Engineer: A lone glutamate sits among basic and hydrophobic side chains at this largely helical site on a DUF721 domain-containing protein from Flavobacteriales. The binder is an antibody Fv, numbered sequentially along each chain.

Target: MSKRNSNQTTLKEAIDRLLQAYKLKGKMQELDIVSSWEQIMGRTIAKRTKDLYIKDKVLVVKLDSSVLREELQMGKSKIIELINQHAGEEVVNEIILK

Starting Fv: VH: QVQLVQSGAEMKKPGASVKVSCKASGYTFTDYSIHWVRQAPGQGLEWMGWIYPGDGDTNYAQKFQDWVTMTRDTSINTAYMELRLRSDDTAVYYCARALGLRFHTRLDDWGQGTLVTVSS VL: DIQMTQSPSFLSASVGDRVTITCRASQGILSSVAWYQQKPGKAPKLLIYAADTLHRGVPSRFGGSGSGTEFTLTISSLQPEDFATYYCQQNNYDTVTFGPGTKVEIK

In silico complex, binder last:
Amino acid sequence: MSKRNSNQTTLKEAIDRLLQAYKLKGKMQELDIVSSWEQIMGRTIAKRTKDLYIKDKVLVVKLDSSVLREELQMGKSKIIELINQHAGEEVVNEIILK
Amino acid sequence: QVQLVQSGAEMKKPGASVKVSCKASGYTFTDYSIHWVRQAPGQGLEWMGWIYPGDGDTNYAQKFQDWVTMTRDTSINTAYMELRLRSDDTAVYYCARALGLRFHTRLDDWGQGTLVTVSS
Amino acid sequence: DIQMTQSPSFLSASVGDRVTITCRASQGILSSVAWYQQKPGKAPKLLIYAADTLHRGVPSRFGGSGSGTEFTLTISSLQPEDFATYYCQQNNYDTVTFGPGTKVEIK
């Protein structure tokens, strides 16, 4: 009885631990993208980026130039591709430019 | 009408410096980078670097890193390229405005070019 | 460092001919390729960007295609004003690389 209950608790704990590790991995990949923004996008864009974060696979980028927003709008799909290549998996599937 | 007008031809000796100007009109000078591209006689196009006039930031091709200085004066919408000359630096020097920033970078408007002749 | 090559280096053609120029990158590129036309004594002129997008005011006889490491410029019916040198251009991380050029002359 106690051994069966211990096995069920242990399996539940192992599943929870795997889920926590998976969530932590995702968070670390998001932080890596944010910290590597200049490496990914180049110095010009990075220097003009006022704010940058990822939430629910949406990258939000705040820029200080409407010209830059327009040019980046044209390349959203390639930006997503670059980010996900850097991460090795899908971290971003949508970009909002502000 | 976007227009880039460059300073006139120069004749120099090795070891001198040349400063080529590029006056921009017809657009907001501080919103777009200016690239410098040179072409030796009978040769292809060689990229030298860019300047972003909004803050003066620059990026130089590795070959030119210790030899070129790019500056601007936003009060007169003018970019400058200064190069410490060697005997093989005879070329036409172009300035060009860039559109696109990462994936669609293109040089859509060019200055007329400035011939710099280096003779010993 | 990404190297760009062009082929042919030189071609001779007649008015009305279809002309194809190839540009190759030394490794796969995610960035777009642009194409320029240059006539003697003149600055280069942008023809195509993003591999296949015609720049404003460029005649429809010019076309571009390609992806990865190989890109082409096509002139569907060569006109007298098209005899020039053609350059491809790539960009990577705020840097630019030109191909060595293809000279198109009258046969």

Analyst: Every structure and binding effect here is computed rather than measured. Each variant is compared with the best design so far, the template.

Engineer: Light-chain S32, in CDR-L1, grazes the target's K78. Is the S32L variant predicted to hold on as well as before?

Analyst: No, it holds on less well. No reliable pose emerges; leucine may be too bulky here.

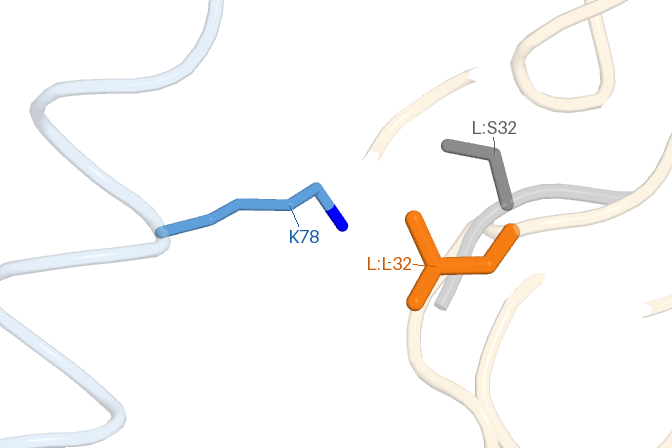
Light-chain S32L overlaid on the template's pose near target K78, with the old side chain gray, the new orange and target residues blue. Here and below, any dashes link polar atoms that lie close in one sampled model; the discussion ignores those that don't recur across predictions.

Engineer: Heavy-chain D31, in CDR-H1, rests against the target's V67. Does D31S strengthen or weaken the modelled complex?

Analyst: It weakens it, leaving the pose uncertain. Perhaps the negative charge suits this basic site.

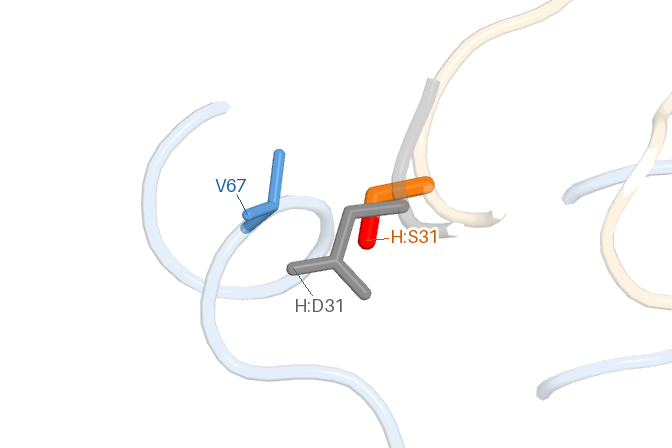
Heavy-chain D31S beside target V67.

Engineer: Light-chain L30 touches the target's L82, and its backbone hydrogen-bonds to K78. Does L30M weaken or strengthen the predicted association?

Analyst: Neither, so the template stays. Methionine loses the hydrogen bond but still covers L82, apparently an even trade between hydrophobic side chains.

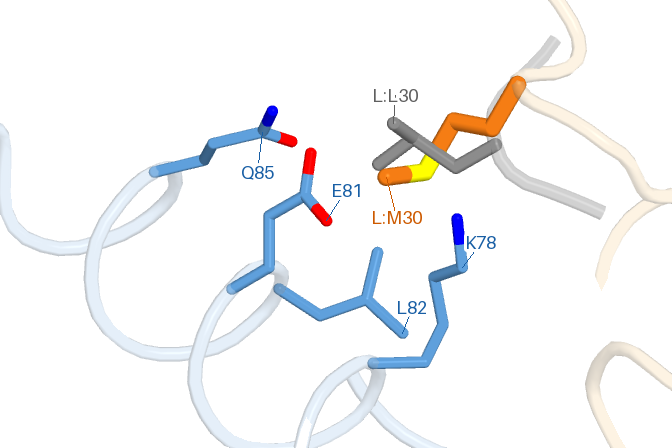
Light-chain L30M with target K78, E81, L82 and Q85.

Engineer: Heavy-chain D55 forms salt bridges with the target's K47 and R48, G100 brushes E71, and L101 lies against I45 and L68. With D55N, G100S and L101G together, would predicted binding suffer?

Analyst: Yes, it would, and no pose is dependable. Losing a charge or a hydrophobic anchor could explain it, but their effects cannot be separated.

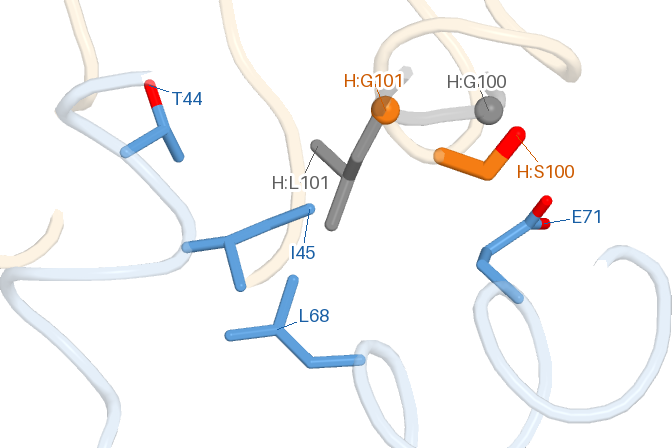
Heavy-chain L101G and G100S overlaid on the template's pose, with target T44, I45, L68 and E71.

Engineer: In CDR-H3, heavy-chain F103 sits against the target's K78, I79 and L82, and H104 against M74. Do F103P and H104L make the modelled binder stickier?

Analyst: Yes, stickier, and this becomes the template. Proline only skims those three residues, and leucine skims E71, G75 and I79. However, heavy-chain W50 now meets the target's R43, and L99 meets V67 and L68, so the pair may let the binder seat better.

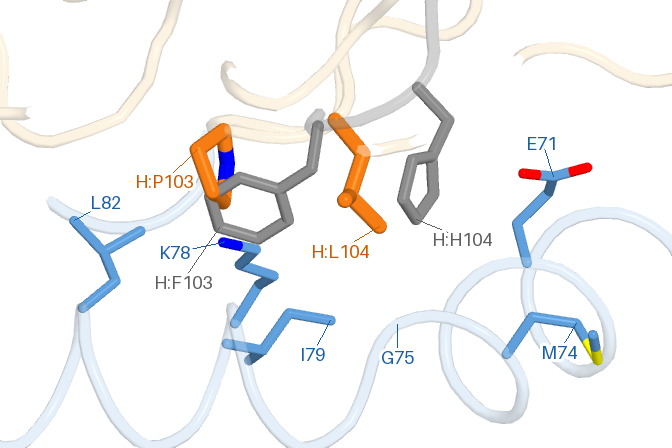
Heavy-chain F103P and H104L with target E71, M74, G75, K78, I79 and L82.

Engineer: Heavy-chain R102 hydrogen-bonds to the target's backbone at Q39 and M41 and leans on M41 and L82, while L104 makes only those light contacts. With R102W and L104Q, is the predicted hold as good as before?

Analyst: No, it is far poorer, with no trustworthy pose. Tryptophan may fit badly where flexible arginine lay, or glutamine may be too polar.

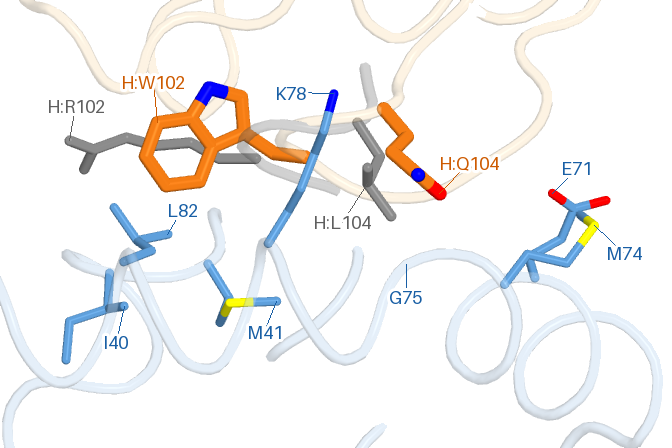
Heavy-chain R102W and L104Q with target I40, M41, E71, M74, G75, K78 and L82.

Engineer: Heavy-chain L99 contacts the target's V67, L68 and E71, and light-chain D94 touches R43 and hydrogen-bonds to its backbone. Do L99Y and D94E strengthen or weaken the computed complex?

Analyst: They weaken it greatly, and the pose is unresolved. Both side chains grow, so either might crowd a close fit.

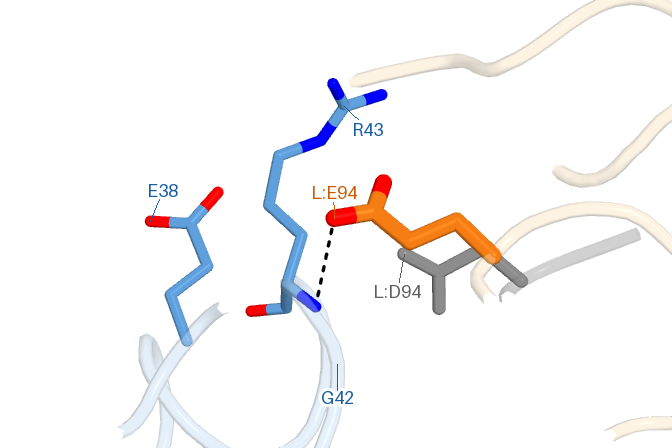
Light-chain D94E with target E38, G42 and R43.

Engineer: Light-chain L30 now lies against the target's L82 and Q85. Does L30S weaken or strengthen the predicted association?

Analyst: It strengthens it, and joins the template. Serine hydrogen-bonds to Q85, which seems worth more than the hydrophobic contact leucine or methionine offers.

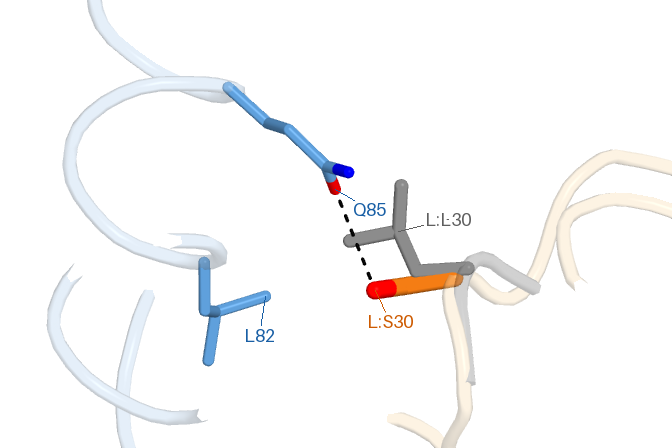
Light-chain L30S with target L82 and Q85.

Engineer: Heavy-chain G100 shares a backbone hydrogen bond with the target's I45. Light-chain V33 has no lasting contact, and T53 grazes the target's K78. With G100S, V33L and T53N, would modelled binding suffer?

Analyst: No, it would improve, and all three enter the template. Serine rests on the target's T44, asparagine hydrogen-bonds to K78, and leucine stays out of contact. Heavy-chain P103 also settles against the target's I79. The added contacts plausibly help, though no replacement earns the credit alone.

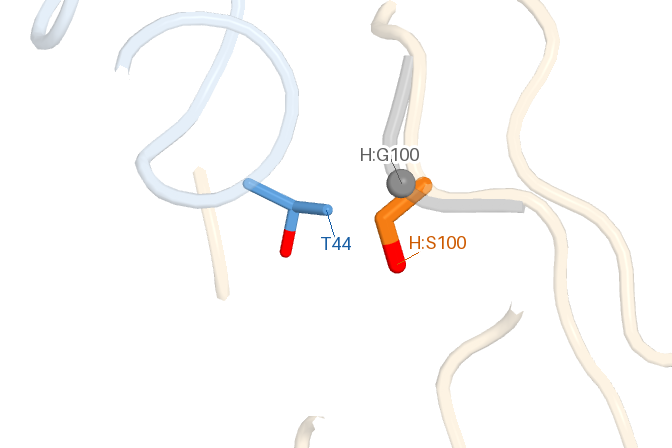
Heavy-chain G100S beside target T44.

Engineer: Light-chain G28 and N92 have no persistent target contact. Do G28A and N92L make the binder stickier in the prediction?

Analyst: No, less sticky. Neither gains a contact, while heavy-chain Y52 leaves the target's K47 and light-chain Y93 leaves Q39. That suggests an indirect effect through loop shape.

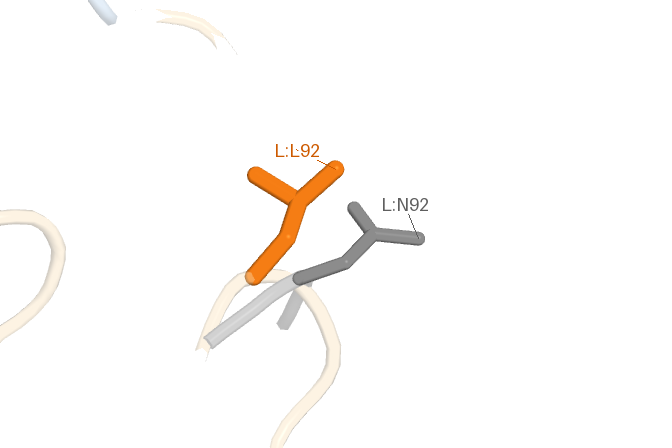
Light-chain N92L, with no target residue close enough to draw.

Engineer: Heavy-chain R102 now hydrogen-bonds to the target's backbone at I40 and M41, still leaning on M41 and L82. With R102G and light-chain G28A, is the variant expected to hold on as well?

Analyst: No, less well. Glycine hardly reaches M41, and alanine touches nothing. Some contacts appear elsewhere, but heavy-chain D31 loses a salt bridge to the target's R48, and Y52 and D55 no longer press on K47. The missing arginine may loosen the fit.

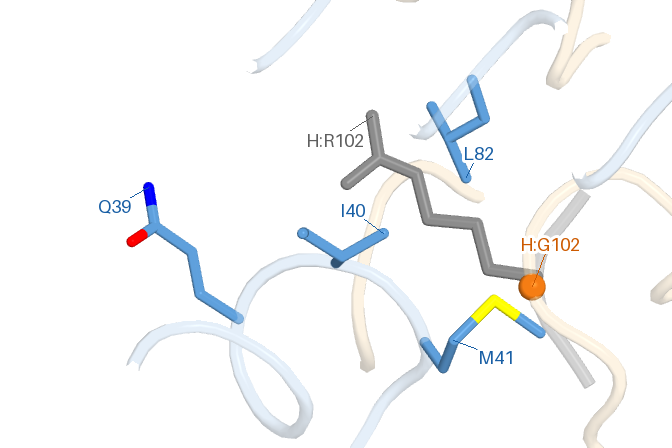
Heavy-chain R102G with target Q39, I40, M41 and L82.

Engineer: Does light-chain N92L alone, replacing that noncontacting asparagine, strengthen or weaken the modelled complex?

Analyst: It weakens it. Leucine just brushes the target's L82, while heavy-chain Y52, D55 and D57 lose their packing against K47. Asparagine may support CDR-L3 and thereby the binder's orientation.

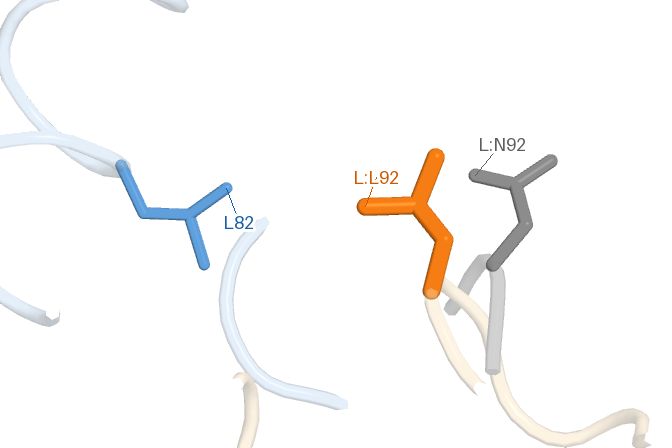
Light-chain N92L beside target L82.

Engineer: Does heavy-chain R102G alone, removing the side chain beside the target's I40, M41 and L82, weaken or strengthen the predicted association?

Analyst: It weakens it. The backbone bond to M41 survives, but the I40 bond and the packing go. New contacts elsewhere apparently cannot replace the arginine side chain.

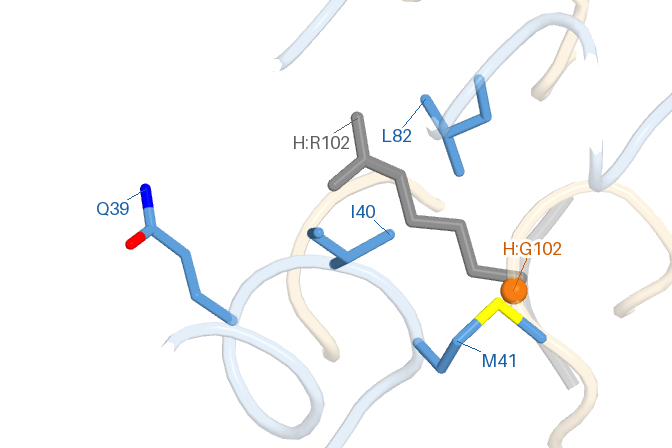
Heavy-chain R102G with target Q39, I40, M41 and L82.

Engineer: Neither light-chain G28 nor S32 keeps a target contact in this template. With G28A and S32L, would computed binding suffer?

Analyst: Yes, badly. Both remain out of contact, yet light-chain N53 loses its bond to the target's K78, D94 leaves G42, and heavy-chain L99 leaves V67. Extra bulk may distort CDR-L1, consistent with S32L alone.

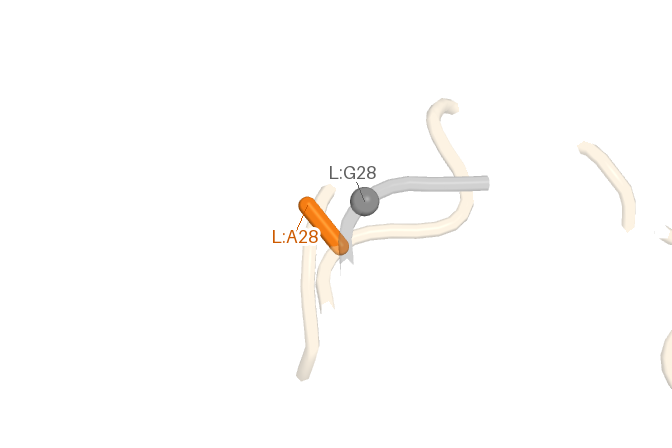
Light-chain G28A, with no target residue close enough to draw.

Engineer: Heavy-chain L101 nestles among the target's I45, E71, L72 and I79. Does L101P, with N92L at the noncontacting light-chain position, make the modelled binder stickier?

Analyst: No, far less sticky. Proline loses I79, and leucine touches nothing. Heavy-chain R102 loses its backbone bond to the target's M41, and light-chain D94 approaches the like-charged E38. N92L alone costs less, so proline probably adds harm by constraining CDR-H3.

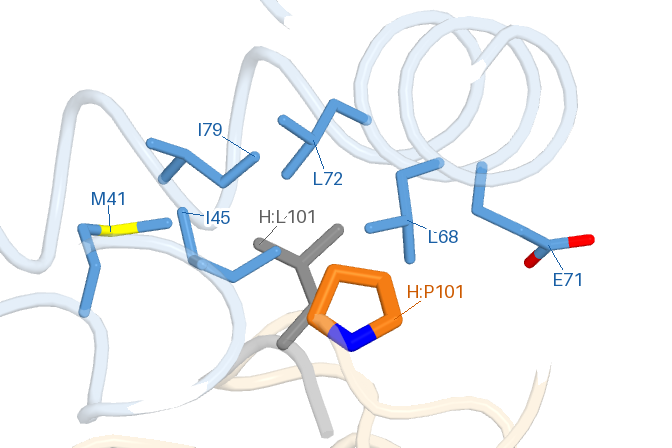
Heavy-chain L101P with target M41, I45, L68, E71, L72 and I79.

Engineer: Heavy-chain D55 forms a salt bridge with the target's K47, and R106 with E71. With D55L and R106V, is the predicted grip as good as before?

Analyst: No, it is much weaker, with no convincing pose. Removing two complementary charges is the likely cause, though their shares are unknown.

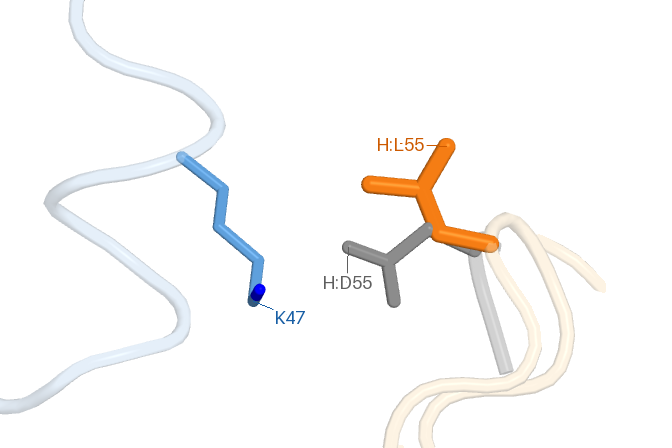
Heavy-chain D55L overlaid on the template's pose near target K47.

Engineer: Which design comes out best?

Analyst: The template carrying heavy-chain G100S, F103P and H104L with light-chain L30S, V33L and T53N. Its predicted binding is far better than the start's, with moderate confidence in the interface.

Final Fv: VH: QVQLVQSGAEMKKPGASVKVSCKASGYTFTDYSIHWVRQAPGQGLEWMGWIYPGDGDTNYAQKFQDWVTMTRDTSINTAYMELRLRSDDTAVYYCARALSLRPLTRLDDWGQGTLVTVSS VL: DIQMTQSPSFLSASVGDRVTITCRASQGISSSLAWYQQKPGKAPKLLIYAADNLHRGVPSRFGGSGSGTEFTLTISSLQPEDFATYYCQQNNYDTVTFGPGTKVEIK

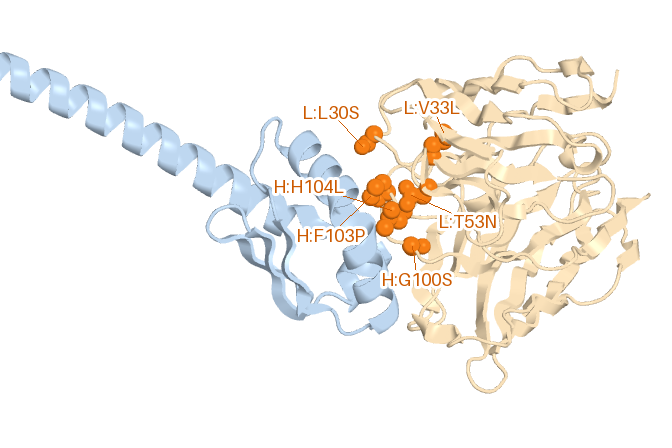
The final complex, target pale blue and binder pale orange, with changed side chains as orange spheres.

Engineer: What does this target want from a binder?

Analyst: The predictions favor heavy-chain aspartates at 31, 55 and 57 facing the target's R43, K47 and R48, and arginine at 106 facing its lone glutamate, E71. Heavy-chain leucines at 99 and 101 cover the target's hydrophobic I45, V67, L68, L72 and I79. The best-supported heavy-chain side chain is R102, against the target's I40 and M41, while proline and leucine suit heavy-chain 103 and 104 as a pair.

On the light chain, they favor serine at 30 for the target's Q85, aspartate at 94 beside R43 and, more tentatively, asparagine at 53 for K78. They disfavor leucine at light-chain 32 or 92, although neither position contacts the target much. Variants that remove the salt bridges or put glycine or proline at heavy-chain 101 also fare worse, though always with other replacements present.